# Mutating a nanobody against flagellar FliJ

The target is FliJ, a helical protein of the bacterial flagellar export machinery, and the binder is a 116-residue nanobody. All structures and outcomes here are computed predictions, with no experiment behind them.

Target sequence: MAGDLSVLIRLHKHELDEKQKELKELYDRMEQLEEKQQQLQEAMEREKRAVEESGDDVHFTYAGFRRKADLERAALAKDMQKLEEKIFKTRDEMLDIFGEMKRYDIAQELRLRLEADERRLAETKSLDEIALETFRRNAE

Starting nanobody: EVQLVESGGGLVQAGGSLGLSCSASGLISSFYWTGWYRQAPGKQREFVARIFFRGKIFYADTVKGRFTISRDNAKNTVYLQMNSLKPEDTAVYYCSSKKSVNTEYWGQGTLVTVSS

Computed backbone of the complex, before any changes:
């Protein structure tokens, strides 16, 4: 029952702000996963160098470490993929909200201009100039 | 398709400093990370430094305290300031970025030679 375009615009702006907050949290988590992946890679390189520098073989210890590290890398990759899917979904939702908000902005601007032109017609000239306007496009 | 172009490489004396630049054709602020790797003759490519899209920075242990990575989003450029250079820093330095979990881009590299 919100016939006022200003109210609809404010509601969508609030919804957009909440989605931006969610998106920020998702990117923070992705950065944490990327950090873990980098730390794991550095740990694997350090262990490999230590084994290569040792004259006595500790290869069974390295093999166990490597197997666990490989499993953790695979788990991180899966988590990153799932998180990216959620990021894309959230971004798509934000684009939809922004598109609706922009349509309301354009509709309200046109309505207000028509009302202003109608007042001028009562005193001066004419609505025939309305067709000269070029509207901005927001998203494609 | 993102293109990365490194510049600033050259010959420098041990103990000296050198600054590298990486220019990108895409928006750097939208990548998960952009960073530097290096490859010395006969060795595998190794991580040097990385800046994540939210600005957190990670360095390899071998360069901490000597190298500084920074980013200028307006110029779409990432920098690597290398101080206190050693002969073992001699390598081809590559700029790299991750745009999505399955997509990494690499530059052609710039040679840094550190002489005794």

Numbering is sequential along each chain and follows no antibody scheme.

The starting design sits on an acidic, helical face of FliJ. In CDR1, Tyr32 and Trp33 hydrogen-bond to target Glu84 and Glu34, respectively. CDR2 runs along the target from Lys24 to Gln39, and framework Phe47 rests on target Gln38. In CDR3, Lys98 forms a salt bridge with target Glu34, while Val101 lies against target Met80, Gln81 and Glu84. This design is the first template, the running best from which each variant is made.

## 1. F53W/R54Y

Binder Phe53 rests on target Tyr27, and binder Arg54 pairs with target Asp28 near the like charge of target Lys24. The double mutation is predicted to be strongly deleterious. No reliable pose emerges. The bulky rings may fit poorly, but their effects cannot be separated.

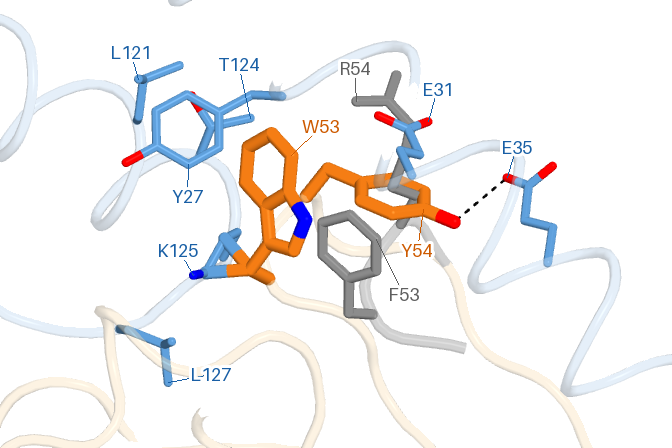
F53W/R54Y with target residues including Tyr27, Glu31 and Glu35, showing old side chains in gray, new ones in orange and target residues in blue. The close-ups each come from a single predicted structure, whose polar contacts are dashed; the text goes by what most predictions agree on, which may be fewer bonds.

## 2. Y32F

Binder Tyr32 touches target Tyr27 and Met30 and hydrogen-bonds to target Glu84. With Phe, the modelled interaction gets much weaker. The nanobody's placement becomes uncertain, and since only a hydroxyl is removed, that hydrogen bond is probably an anchor.

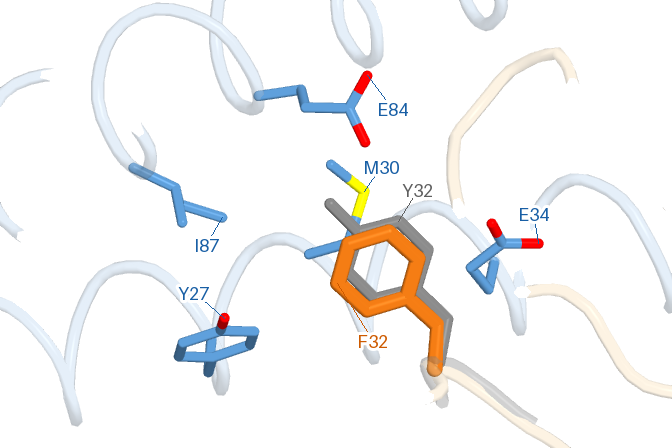
Y32F laid onto the template's pose, with target Tyr27, Met30 and Glu84.

## 3. F53I/R54G/F58R

In the template, binder Phe53 meets target Tyr27, Arg54 pairs with target Asp28, and Phe58 covers target Gln38 and Gln39. The combination is predicted to be beneficial and becomes the template.

Ile53 keeps the contact with target Tyr27, Gly54 has no steady partner, and Arg58 takes over from binder Lys56 in a salt bridge to target Glu35. Binder Lys98 gains a hydrogen bond to target Gln37, while Phe47 leaves target Gln38. A cation at 58 plausibly suits this acidic stretch, though no mutation is isolated here.

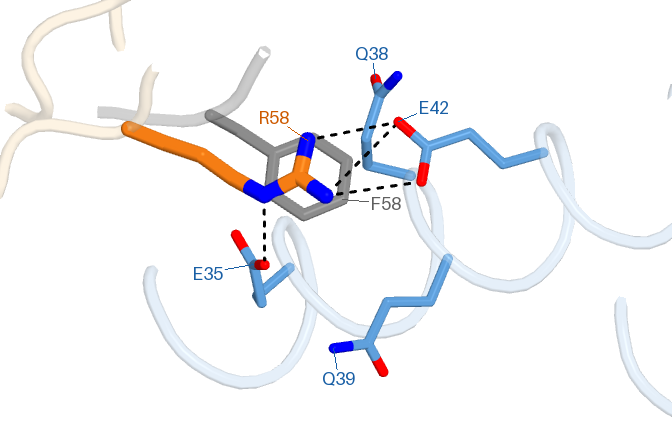
F58R with target Glu35, Gln38, Gln39 and Glu42.

## 4. R50N/F52A

Binder Arg50 only grazes target Glu34, Glu35 and Gln38, while Phe52 lies across target Glu31 and Glu34. The modelled interaction weakens. Asn50 makes no lasting contact and Ala52 reaches only target Glu31, so the shorter side chains probably leave the helix less well covered.

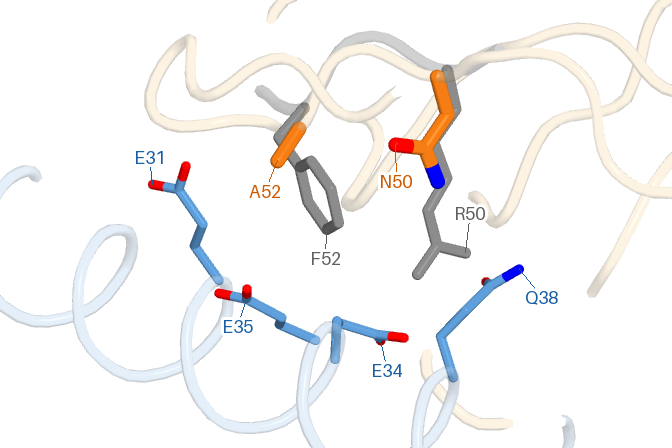
R50N/F52A with target Glu31, Glu34, Glu35 and Gln38.

## 5. S30R/I53L/N102Y

Binder Ser30 brushes target Arg91, Ile53 sits on target Tyr27, and Asn102 hydrogen-bonds to target Gln81. Together the mutations are predicted to be deleterious. Leu53 and Tyr102 keep those partners, and Arg30 finds none. Elsewhere, binder Arg58 loses its salt bridge to target Glu35 and Val101 loses contact with target Met30, which may explain the decline.

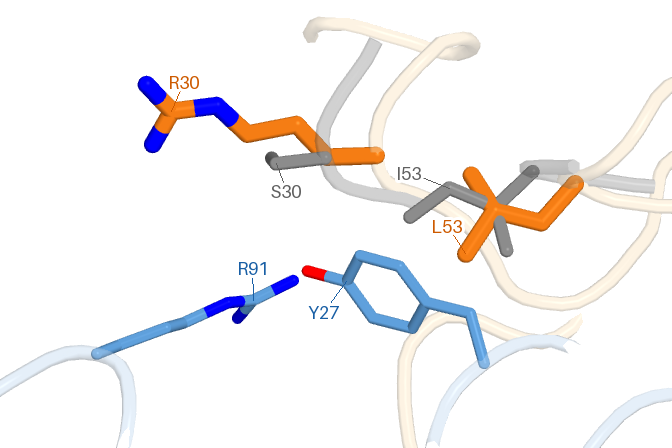
S30R/I53L with target Tyr27 and Arg91.

## 6. I53D

Aspartate replaces binder Ile53 against the ring of target Tyr27. The predicted effect is strongly deleterious, leaving no dependable pose. A carboxylate likely makes a poor substitute for a hydrophobic contact, especially on an acidic face.

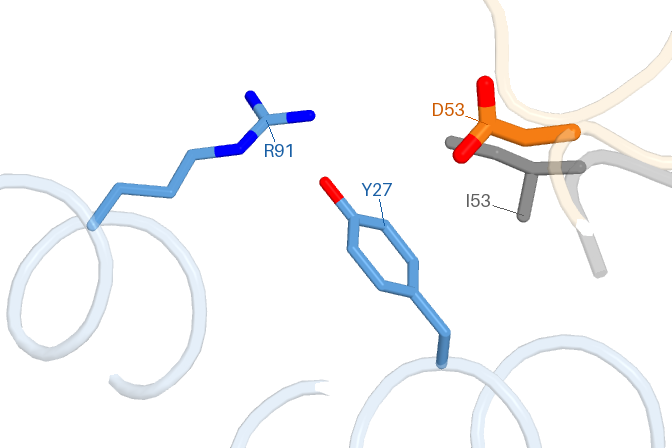
I53D with target Tyr27 and Arg91.

## 7. R50S

Binder Arg50, in marginal contact with target Glu34, Glu35 and Gln38, is mutated alone. The modelled interaction becomes far weaker, and the pose is unresolved. Such light contacts do not explain the size of the loss. The positive charge may matter near these glutamates even without a salt bridge.

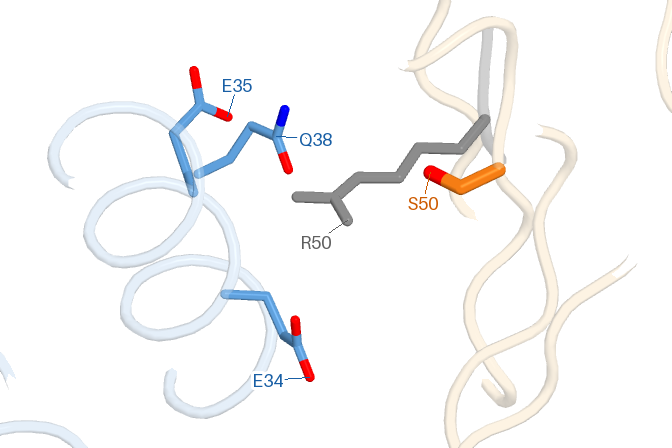
R50S with target Glu34, Glu35 and Gln38.

## 8. I53F

Binder Ile53, on target Tyr27, reverts to its starting identity. This is predicted to be deleterious. Phe53 still touches target Tyr27, and binder Tyr32 now does too, so the contacts do not account for the result. The smaller, branched isoleucine may fit this loop better.

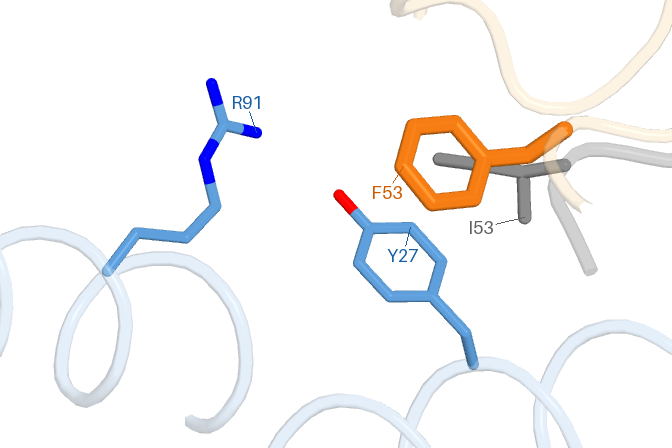
I53F with target Tyr27 and Arg91.

## 9. R50K

Lysine replaces binder Arg50, which skims target Glu34, Glu35 and Gln38. The modelled interaction gets stronger, and this variant is the new template.

Lys50 lies against target Gln38 and hydrogen-bonds to it. Binder Tyr32 gains contact with target Glu34, and Phe47 with target Gln38 and Glu42. Binder Arg58 gives up its salt bridge to target Glu35, and Val101 leaves target Met30. A slimmer cation seems to let neighbouring residues settle onto the helix while preserving the charge.

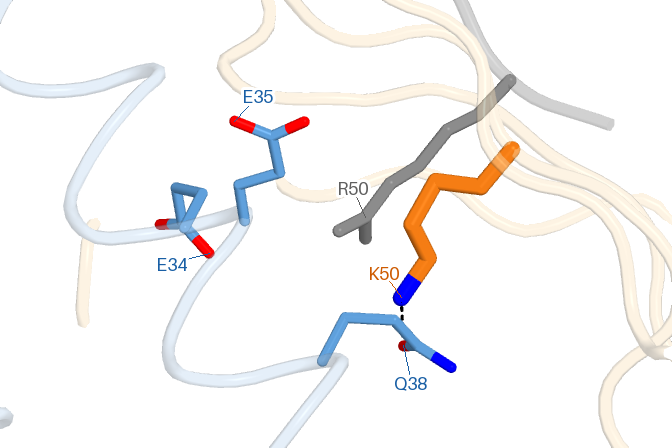
R50K with target Glu34, Glu35 and Gln38.

## 10. K50V/K98L/V101I

Binder Lys50 bonds to target Gln38, Lys98 to target Glu34 and Gln37, and Val101 contacts target Met80 and Glu84. The set is predicted to be highly deleterious. The nanobody cannot be placed reliably. Removing two cations and their polar bonds is a likely cause, although Ile101 may also contribute.

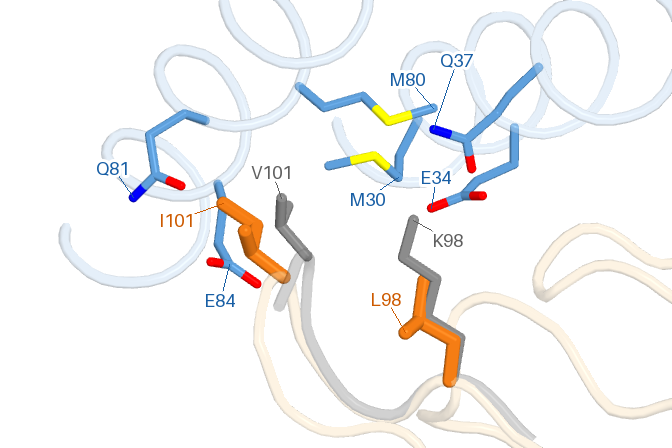
K98L/V101I laid onto the template's pose, with target Glu34, Gln37, Met80 and Glu84.

## 11. K50R/R58L/K98R

Binder Lys50 engages target Gln38, and Lys98 engages target Glu34 and Gln37. Binder Arg58 now stretches over target Gln38 and Gln39 to a salt bridge with target Glu42. With all three mutated, the modelled interaction gets weaker.

Both new arginines reproduce the lysines' contacts, but Leu58 retains only target Gln38. The lost salt bridge and the reversal of R50K probably outweigh binder Val101's renewed contact with target Met30.

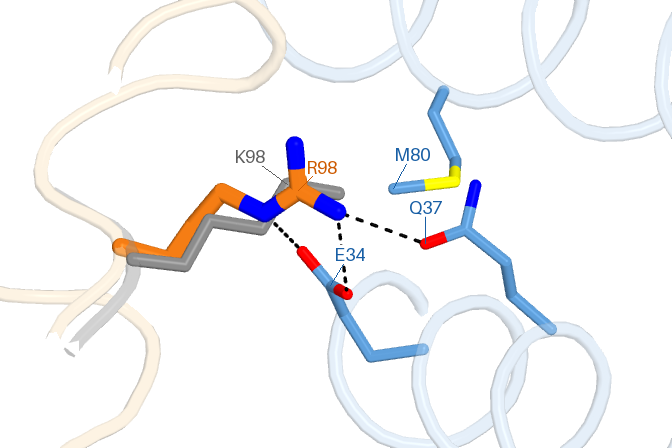
K98R with target Glu34, Gln37 and Met80.

## 12. F52N

The ring of binder Phe52 spans target Glu31, Glu34 and Glu35. Asparagine here is predicted to be strongly deleterious. It touches only target Glu31, which binder Lys56 no longer lies against. Binder Arg58 regains its bridge to target Glu35 but leaves target Gln39. A broad ring over the glutamates' carbon chains appears to help seat CDR2.

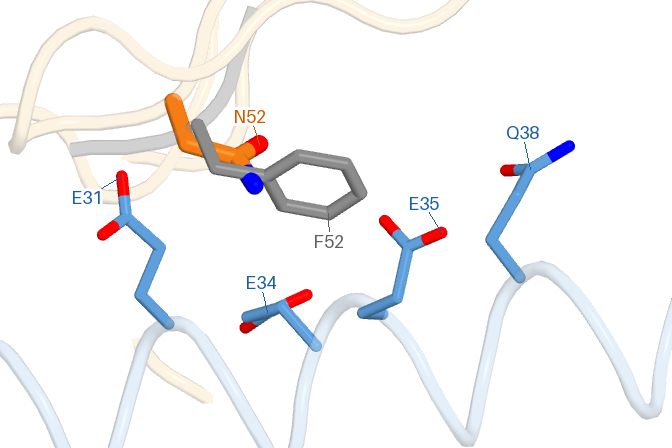
F52N with target Glu31, Glu34, Glu35 and Gln38.

## 13. S30R/G55Y

Binder Ser30 lightly touches target Tyr27, and the Gly55 backbone hydrogen-bonds to target Glu31. The pair is predicted to be neutral, so the template stays. Tyr55 keeps the backbone bond, while Arg30 approaches the like charge of target Arg91. Neither side chain seems to add a useful contact.

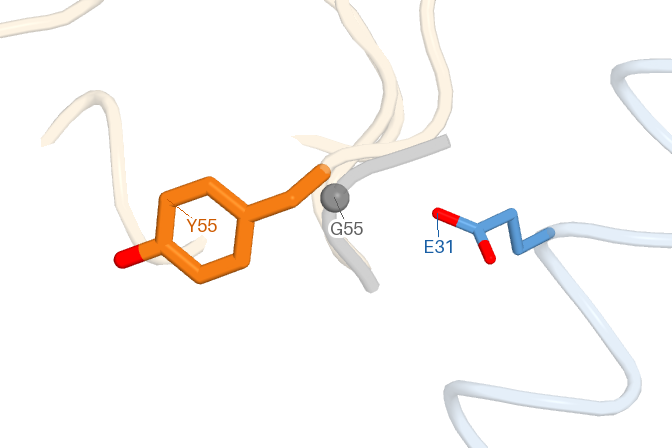
G55Y with target Glu31.

## 14. Y32N/F52R/R58Y

Binder Tyr32 contacts target Met30, Glu34 and Glu84, Phe52 covers target Glu31, Glu34 and Glu35, and Arg58 pairs with target Glu42. The result is a weaker modelled interaction, in a different pose.

Asn32 touches target Tyr27 and hydrogen-bonds to target Glu31. Arg52 bridges to target Asp28 and Glu31 close to target Lys24, and Tyr58 has no stable partner. The new salt bridges apparently do not repay the loss of the earlier arrangement.

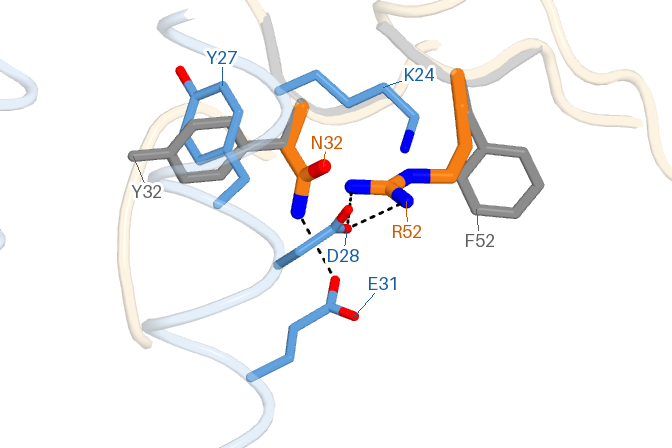
Y32N/F52R with the old binder laid onto the new pose, beside target Lys24, Tyr27, Asp28 and Glu31.

## 15. G54R/I57L

Binder Gly54 makes a backbone hydrogen bond to target Glu31, and Ile57 has no consistent target contact. The mutations are predicted to be beneficial, and both enter the template.

Arg54 keeps the backbone bond, lies along target Lys24, Tyr27, Asp28 and Glu31, and restores the salt bridge to target Asp28. Leu57 remains without a partner. Arg54 is therefore the likelier contributor, although an indirect effect of Leu57 is possible.

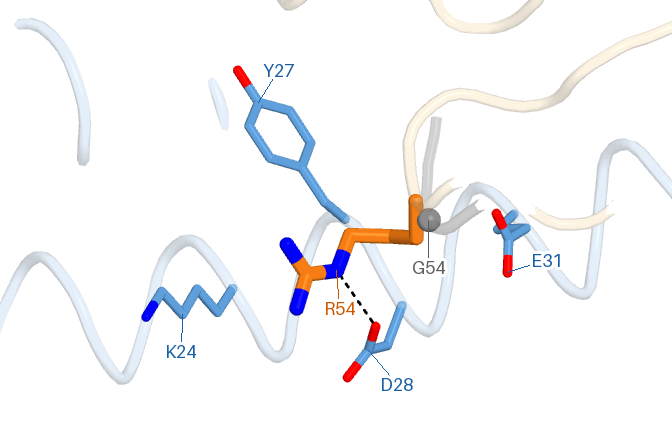
G54R with target Lys24, Tyr27, Asp28 and Glu31.

## 16. Y32R

Binder Tyr32 sits against target Met30 and Glu34 and hydrogen-bonds to target Glu84. The modelled interaction weakens sharply. Arg32 forms a salt bridge with target Glu34 but loses the other two partners. Binder Trp33 also loses target Glu34, and Phe52 loses target Glu31.

New contacts from binder Gln44 to target Lys48 and from Arg54 to target Glu31 do not compensate. Charge complementarity seems to count for less here than the fit of tyrosine's ring and hydroxyl.

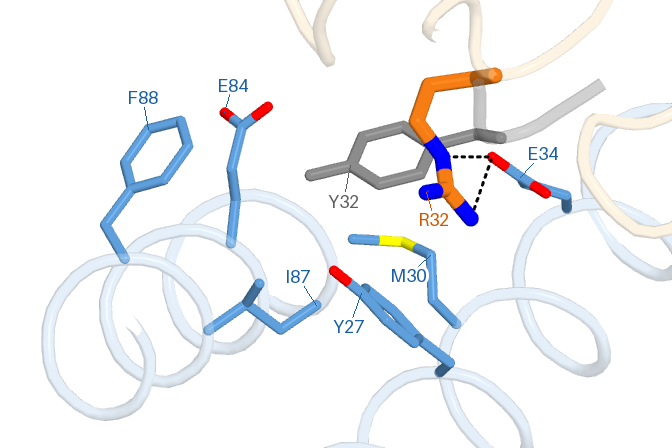
Y32R with target Tyr27, Met30, Glu34 and Glu84.

## 17. V101Y

Binder Val101 rests on target Met80, Gln81 and Glu84, with a backbone hydrogen bond to the last. The modelled interaction is essentially unchanged, and the template keeps valine. Tyr101 preserves these contacts and adds a hydrogen bond to target Gln81, which may merely replace bonds to water.

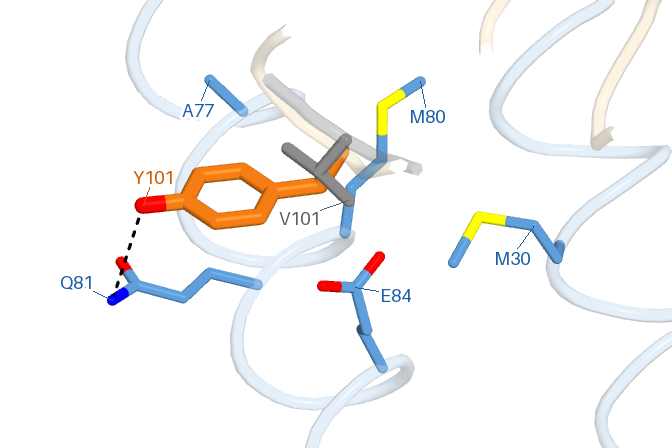
V101Y with target Met80, Gln81 and Glu84.

## The final design and what FliJ asks of a binder

The best design is variant 15, which differs from the start by R50K/F53I/I57L/F58R, position 54 having returned to arginine. Its modelled interaction is much stronger than the starting design's, and its interface is predicted with confidence.

Final nanobody: EVQLVESGGGLVQAGGSLGLSCSASGLISSFYWTGWYRQAPGKQREFVAKIFIRGKLRYADTVKGRFTISRDNAKNTVYLQMNSLKPEDTAVYYCSSKKSVNTEYWGQGTLVTVSS

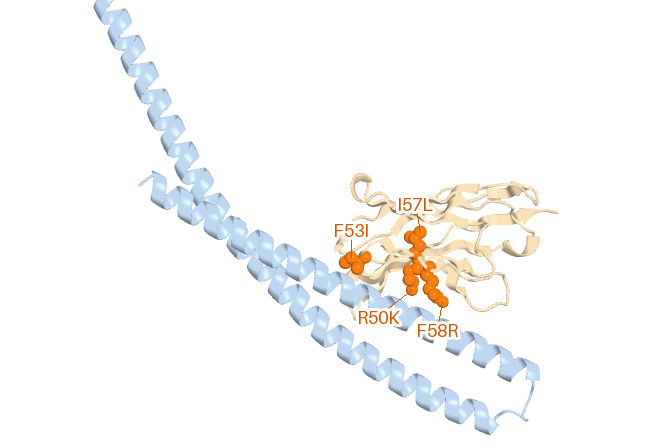
The final complex, with FliJ in pale blue, the nanobody in pale orange and side chains that differ from the start as orange spheres.

The predictions favor aromatic residues flanked by well-placed cations. Binder Tyr32 supplies a ring against target Met30 and a hydroxyl for target Glu84, Trp33 bonds to target Glu34, and Phe52 covers target Glu31, Glu34 and Glu35. Around them, binder Arg54, Lys56, Arg58 and Lys98 pair with target Asp28, Glu35, Glu42 and Glu34, respectively, though their separate contributions are not isolated.

Lysine is the preferred residue tried at binder position 50, facing target Gln38, and isoleucine at 53, facing target Tyr27. Position 101 accepts valine or tyrosine, both keeping the backbone bond to target Glu84.

The predictions disfavor an acid at binder position 53, small polar residues at 50 or 52, and replacing Tyr32. Even on this acidic surface, added positive charge appears unhelpful when it displaces a well-fitted aromatic side chain.